Target, the type II toxin-antitoxin system MqsA family antitoxin from Burkholderiaceae (possibly one domain of it): MTHIRAALQRKACPNCGSGQASEITYSDTQEFRGITLDLDGLRASVCSQCGQRWFSAEQTEANHATMKQAYVAKREQLREKLGLLSGVEIARLREAFGLSQKEASELFGGGPKSFNKYESGEVLQSQAMDKLLRITAFFGDRAIDFLRHGHGREQMANGAAPRNCVENRLSSSAAKPRSQ

Starting design, a 76-residue minibinder: MKFIEVYDEKTGETYDVAVNIEEHGDDEIHLDFYIDMPNGSMEYVNVTVTSENGTPSDEEIRSLILEALEYIRENQ

Predicted complex (target, then binder):
Amino acid sequence: MTHIRAALQRKACPNCGSGQASEITYSDTQEFRGITLDLDGLRASVCSQCGQRWFSAEQTEANHATMKQAYVAKREQLREKLGLLSGVEIARLREAFGLSQKEASELFGGGPKSFNKYESGEVLQSQAMDKLLRITAFFGDRAIDFLRHGHGREQMANGAAPRNCVENRLSSSAAKPRSQ
Amino acid sequence: MKFIEVYDEKTGETYDVAVNIEEHGDDEIHLDFYIDMPNGSMEYVNVTVTSENGTPSDEEIRSLILEALEYIRENQ
Repeated sequence: MTHIRAALQRKACPNCGSGQASEITYSDTQEFRGITLDLDGLRASVCSQCGQRWFSAEQTEANHATMKQAYVAKREQLREKLGLLSGVEIARLREAFGLSQKEASELFGGGPKSFNKYESGEVLQSQAMDKLLRITAFFGDRAIDFLRHGHGREQMANGAAPRNCVENRLSSSAAKPRSQ
Repeated sequence: MKFIEVYDEKTGETYDVAVNIEEHGDDEIHLDFYIDMPNGSMEYVNVTVTSENGTPSDEEIRSLILEALEYIRENQ
């Protein structure tokens, strides 16, 4: 059975009502948005009488800031470790092709507002998205045109096999293909 | 304290929620939700669940947070 109620900030122990609160700091390890965070200096209230732990509004706000700072730092460490494009680099690529953030989110398939989040550093792009962006940067407008026109997707929509790879290989037994 | 992200389709908002979970007795679990609301306020909701299956999963916690968000909106 589930009971839901709104609670205001508590100044006395919510369990026994009579113990004095003391503040502790503690550490924890958590996963957030797929990233393991080591959180130090989290704050909690502890009852002297019964040992009940709770969190004031002030403690909660401080803990949120601690979590957000740890996430930003760890996300940057992970980005550097994996060699992913920075938000600035993604913005430069997008602007070089004349795309708005909305257009890029639609074109590259990262979901709504994905490029807003990549460029601000709020969310780290997947390795697959990063590779797509790097391929696009290398091949330039031809890659953009390919993505815009849905090439390959139309061929797959009717259950068709990739034709040119097989046909070119068979027909190129007498000539050198320029495929690739 | 655990930090959970919840998307609410009804508002189109994503909420960062701090969650405290305390197990009391065999089948009583207390959850405190600290929700950073779009208006800049911090809302506190205490939820007690009776679960024979143990501590709620993260997905179950997200569902409870969505219920808490509806409760908050209905009581404003």

The site had two main parts. Binder strand 4 paired with the target's N-terminal backbone between M1 and A7, while binder Y71 lay against the same segment from the helix. On strand 1, binder F3 hydrogen-bonded through its backbone to target Q30 and sat in a largely nonpolar patch of target F32, L39, N63, H64 and M67. Nearby, binder E5 formed a salt bridge with target R33. All structures and binding effects described here, however plausible, were computed rather than measured.

## Round 1: F3E/Y34M/N46H

Carrying F3E/Y34M/N46H, the binder was predicted to attach far less firmly than the starting design. No reliable pose emerged, so the new contacts were unknown. Glutamate probably suited the patch around target F32 poorly, since burying a charge is costly. However, binder Y34 and N46 had hydrogen-bonded to target F55 and R5, respectively, and those swaps may also have mattered.

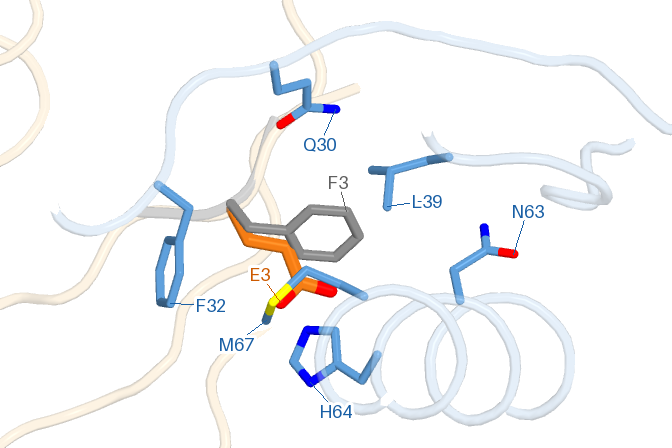
F3E laid onto the earlier pose near target F32, L39 and M67, with the old side chain gray, the new one orange and target residues blue. These views use one predicted model apiece and draw its polar contacts as dashes; the text counts only contacts that most of the models share.

## Round 2: F3A/A18Y/L64G

The swaps F3A/A18Y/L64G were made to the starting design, and the predicted outcome was a steep decline in binding. The complex could not be modelled with confidence. Alanine removed the ring that had occupied the nonpolar patch, and tyrosine added bulk where binder A18 had met target H64. Binder L64 had only grazed target T2, but glycine could have destabilized the helix.

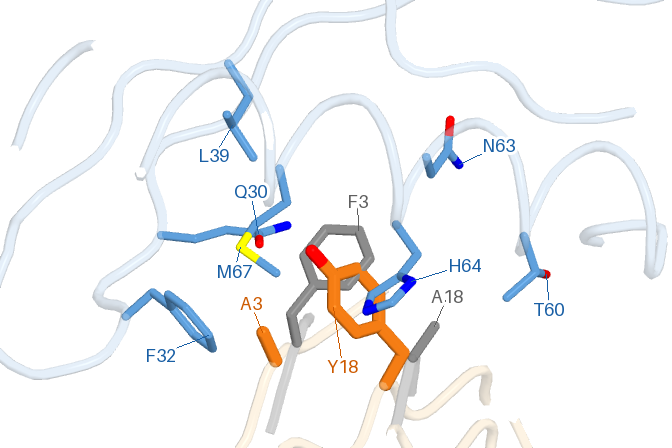
F3A and A18Y with target F32, T60, H64 and M67.

## Round 3: F3Y/E67D/Y71N

F3Y/E67D/Y71N was computed to be strongly unfavorable for binding, and the pose was uncertain. Tyrosine added a hydroxyl that may have lacked a partner in the nonpolar patch. Y71N removed a ring that had rested on target I4, R5 and A6, whereas binder E67 had made only marginal contact.

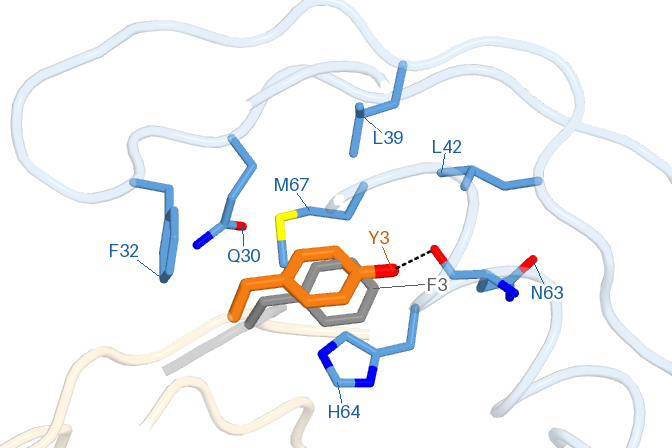
F3Y with target F32, L39, L42 and M67.

## Round 4: F3E/D16P/Y34D

F3E/D16P/Y34D was worth a look because it severely impaired predicted binding. With no dependable pose, the causes could only be inferred. Two aromatic contact residues became acids, and proline, which lacks a backbone NH, may have distorted binder strand 2 near target H64 and K68.

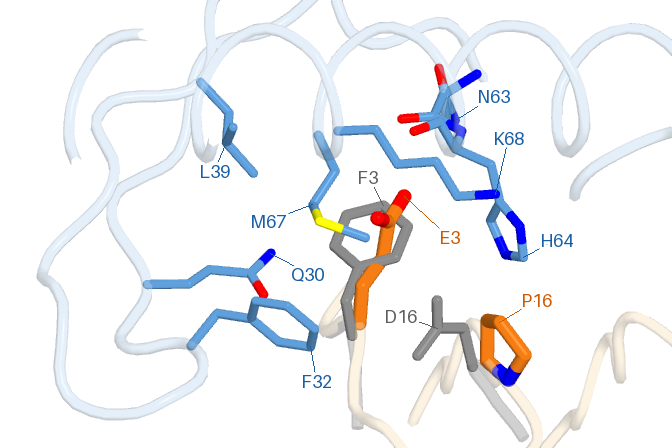
F3E and D16P laid onto the earlier pose, with target F32, H64, M67 and K68.

## Round 5: F3Y/Y34F/Y71A

With F3Y/Y34F/Y71A, the binder was expected to hold the target much less firmly, and its placement was unresolved. Besides the hydroxyl added at position 3, Y34F deleted the hydroxyl that had bonded to the backbone of target F55. Y71A removed most of a side chain covering the target's N-terminal strand. Any of these could have contributed.

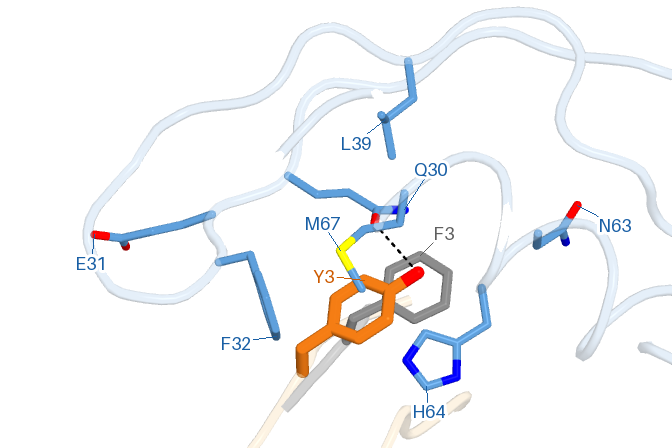
F3Y with target Q30, E31, F32 and M67.

## Round 6: F3Y/Y44F/T50S

The binder received F3Y/Y44F/T50S, and modelled binding fell sharply, leaving no trustworthy pose. Binder Y44 and T50 had paired with target A7 and M1 through backbone atoms, which conservative swaps should preserve. Suspicion therefore fell on F3Y, shared with rounds 3 and 5, although it was never tested alone.

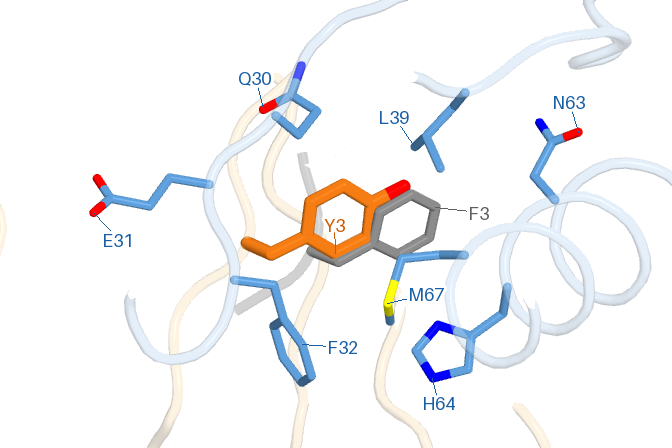
F3Y with target F32, L39, N63 and H64.

## Round 7: F3L/H24Y/Y44S

F3L/H24Y/Y44S was favorable for predicted binding and replaced the start as the best design so far. Binder L3 kept the backbone bond to target Q30 and the packing against F32 and M67, exchanging L39, N63 and H64 for K68. Binder M1 now also lay against target N63 and M67. Where binder H24 had made no lasting contact, Y24 reached target P14, N15 and Q52.

There were costs. Binder S44 only brushed target A6, giving up the tyrosine's contacts with A7 and Q9. Hydrogen bonds from binder A18 to target H64 and from binder N46 to target R5 also disappeared. The new packing plausibly outweighed these losses, but no single swap could be credited.

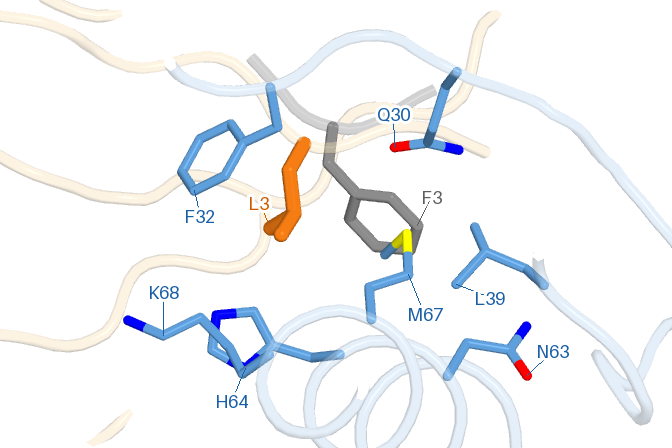
F3L with target Q30, F32, M67 and K68.

## Round 8: I4S/V45L/V47A

I4S/V45L/V47A merited attention because it greatly weakened computed binding relative to the round 7 design. No reliable pose was found, and the old contacts, all marginal, did not explain the drop. Each swap removed a β-branched residue from a strand, so the binder's own sheet may have suffered.

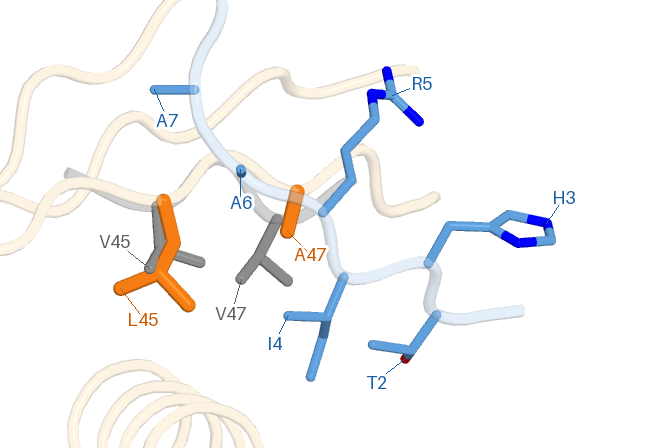
V45L and V47A laid onto the earlier pose beside target residues T2 to A7.

## Round 9: L3E/E5D/A68I

Carrying L3E/E5D/A68I, the binder was predicted to attach far more weakly and could not be placed with confidence. Glutamate again put a charge at the position facing target F32 and M67. The shorter D5 may have strained the salt bridge to target R33, and isoleucine added bulk where binder A68 had skimmed target I4.

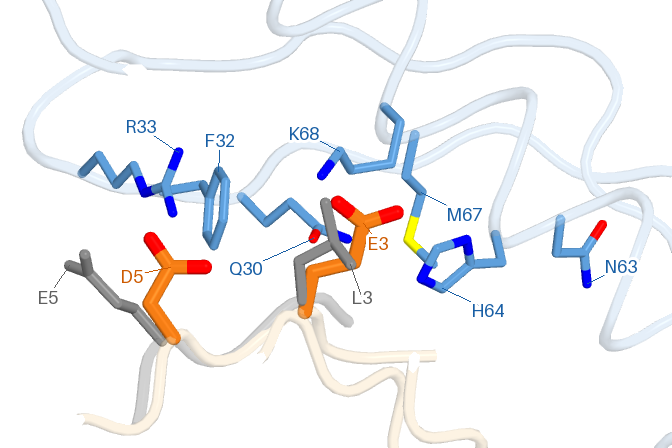
L3E and E5D laid onto the earlier pose, with target F32, R33 and M67.

## Round 10: L3V/D16N/S44Q

The swaps L3V/D16N/S44Q were introduced, and the computed result was a large decline, with an uncertain pose. Binder D16 had formed salt bridges with target R33 and K68, which neutral asparagine could not retain. Valine may also have been too short to reproduce leucine's packing. Binder S44 had little contact to lose.

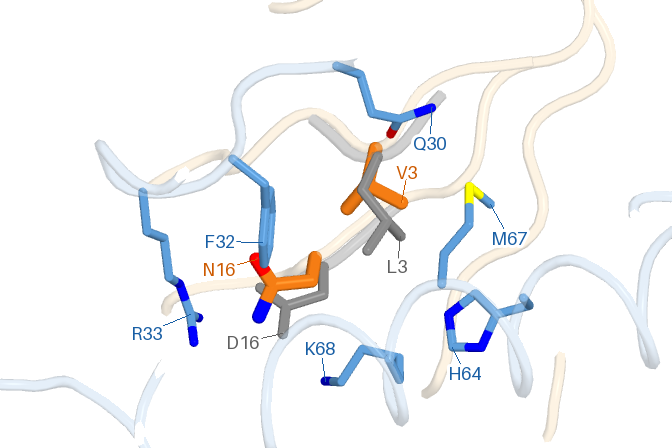
D16N and L3V laid onto the earlier pose, with target F32, R33, M67 and K68.

## Round 11: L3R

L3R was highly unfavorable for modelled binding, and this swap alone sufficed to leave the pose unresolved. Leucine had lain against target F32, M67 and K68. Arginine presumably matched that nonpolar surface poorly and brought positive charge toward target K68.

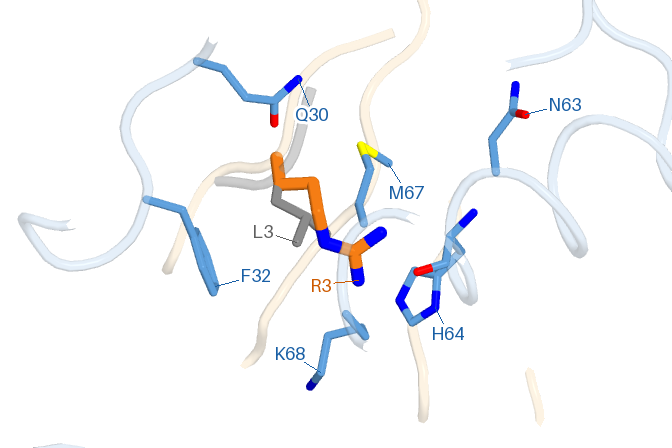
L3R laid onto the earlier pose, with target F32, M67 and K68.

## Round 12: L3V/E23R/V47Q

L3V/E23R/V47Q was of interest because it sharply reduced predicted binding, again without a dependable pose. Binder E23 and V47 had only grazed target Q52 and T2, respectively. Together with round 10, this suggested that position 3 needed the right shape as well as hydrophobicity, though valine was never isolated.

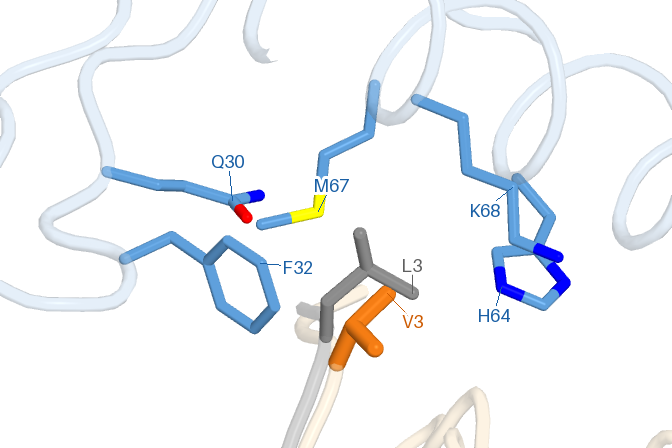
L3V with target Q30, F32, M67 and K68.

## Round 13: I4V

With I4V, the binder was expected to attach more firmly than the round 7 design, and the swap was carried forward. Both side chains made only glancing contact with target F32, so direct packing did not explain the gain. Elsewhere, binder G25 and T48 gained hydrogen bonds to target N15 and R5, while binder E22 lost its packing against target W54. A smaller residue that remained β-branched may have let the sheet settle differently.

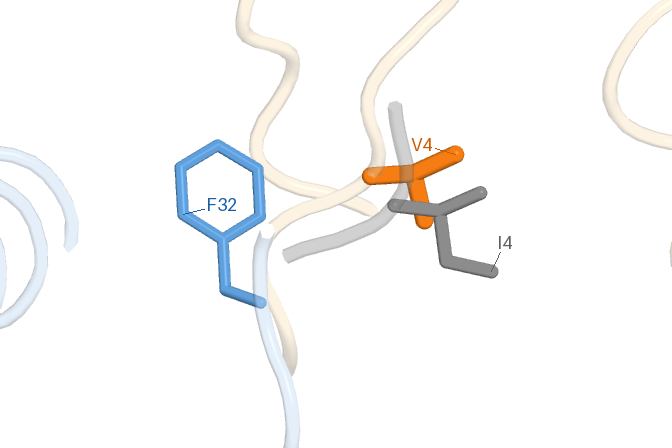
I4V beside target F32.

## Round 14: A18S/F33L/N53D

The binder was given A18S/F33L/N53D, and the predicted outcome was an improvement, making this the best design so far. Binder A18 had rested against target H64. Serine kept that contact and added a hydrogen bond, its small hydroxyl being a natural partner for an imidazole. Binder positions 33 and 53 had no persistent target contact before or after. The new bond was the most visible explanation, but indirect effects of the other swaps could not be excluded.

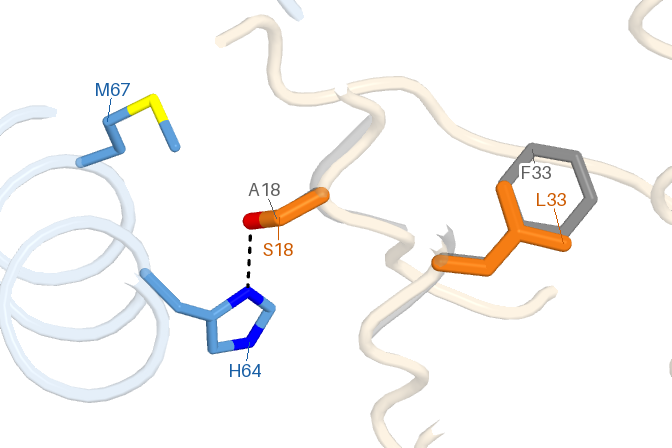
A18S and F33L with target H64 and M67.

## Round 15: N20R/Y24D/T50R

N20R/Y24D/T50R was unfavorable for computed binding and was not kept. Binder D24 lost all the tyrosine's packing against target P14, N15 and Q52. Binder R20 still touched target F55 but placed a positive charge near target R10. That arginine gained a salt bridge with binder E22 while losing its bonds to binder H30 and D32, and E22 gave up its hydrogen bond to target Q52. Binder position 50 stayed peripheral. Lost packing and a disturbed polar network probably both contributed.

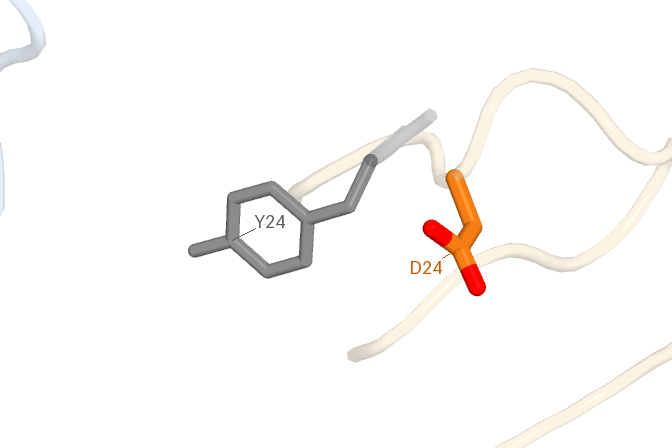
Y24D with the old binder laid onto the new pose and no target residue near enough to draw.

## Round 16: S18D

S18D deserved a look because it impaired predicted binding relative to the round 14 design. Aspartate kept the hydrogen bond to target H64 and added packing against F32 and a salt bridge with R33, but the pose shifted. Binder M1 lost its backbone bond to target Q30 and its contacts with F55 and T60, moving onto F32 and H64, while binder L3 picked up target R33. The local gains apparently did not repay this rearrangement.

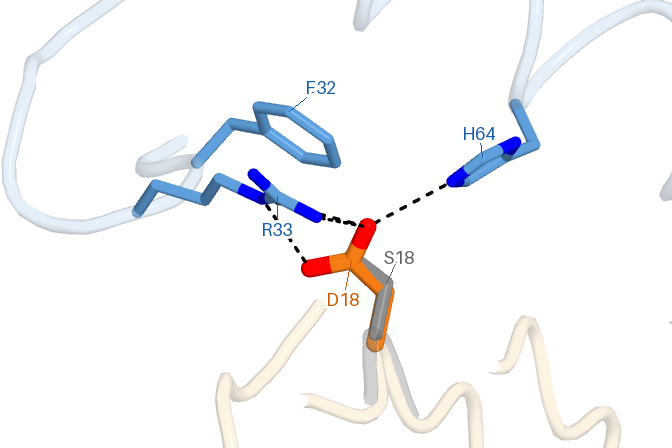
S18D with the old binder laid onto the new pose, beside target F32, R33 and H64.

## Final design and target preferences

The round 14 design was the best overall. It carried F3L/I4V/A18S/H24Y/F33L/Y44S/N53D, had a confidently modelled interface and was predicted to bind far better than the start.

Final sequence: MKLVEVYDEKTGETYDVSVNIEEYGDDEIHLDLYIDMPNGSMESVNVTVTSEDGTPSDEEIRSLILEALEYIRENQ

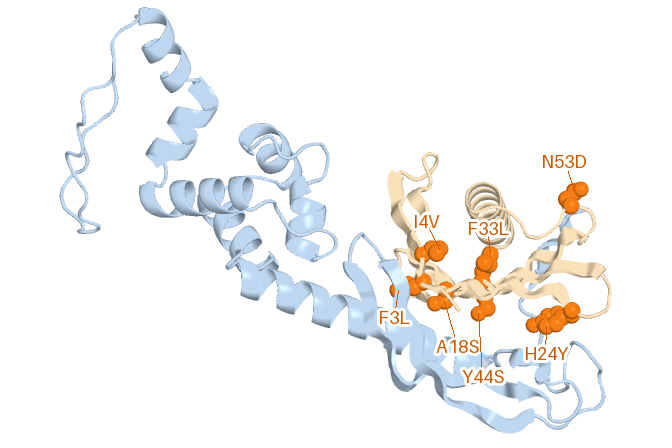
The whole final complex, with the target pale blue, the binder pale orange and side chains that differ from the start as orange spheres.

The predictions favored a binder that paired strand 4 with the target's N-terminal strand. In the final model, binder S44, N46 and T48 made backbone bonds to target A7, R5 and H3, with binder Y71 packed alongside. Nonpolar side chains at binder M1 and L3 covered target F55, F32 and M67, and an aromatic residue at position 24 extended the interface to target P14, N15 and Q52. Around these contacts, the favored design placed a small hydroxyl at position 18 against target H64, and acids at positions 5, 16, 32 and 36 against the target's basic R33, K68 and R10. Valine was preferred to isoleucine at binder position 4.

Single swaps argued most directly against arginine at binder position 3 and aspartate at 18. With less certainty, because the swaps came in groups, the predictions also disfavored glutamate, alanine, valine or tyrosine at position 3, loss of the charge at 16 or the rings at 24 and 71, positive charge near target R10, and removal of β-branched residues from the binder's sheet.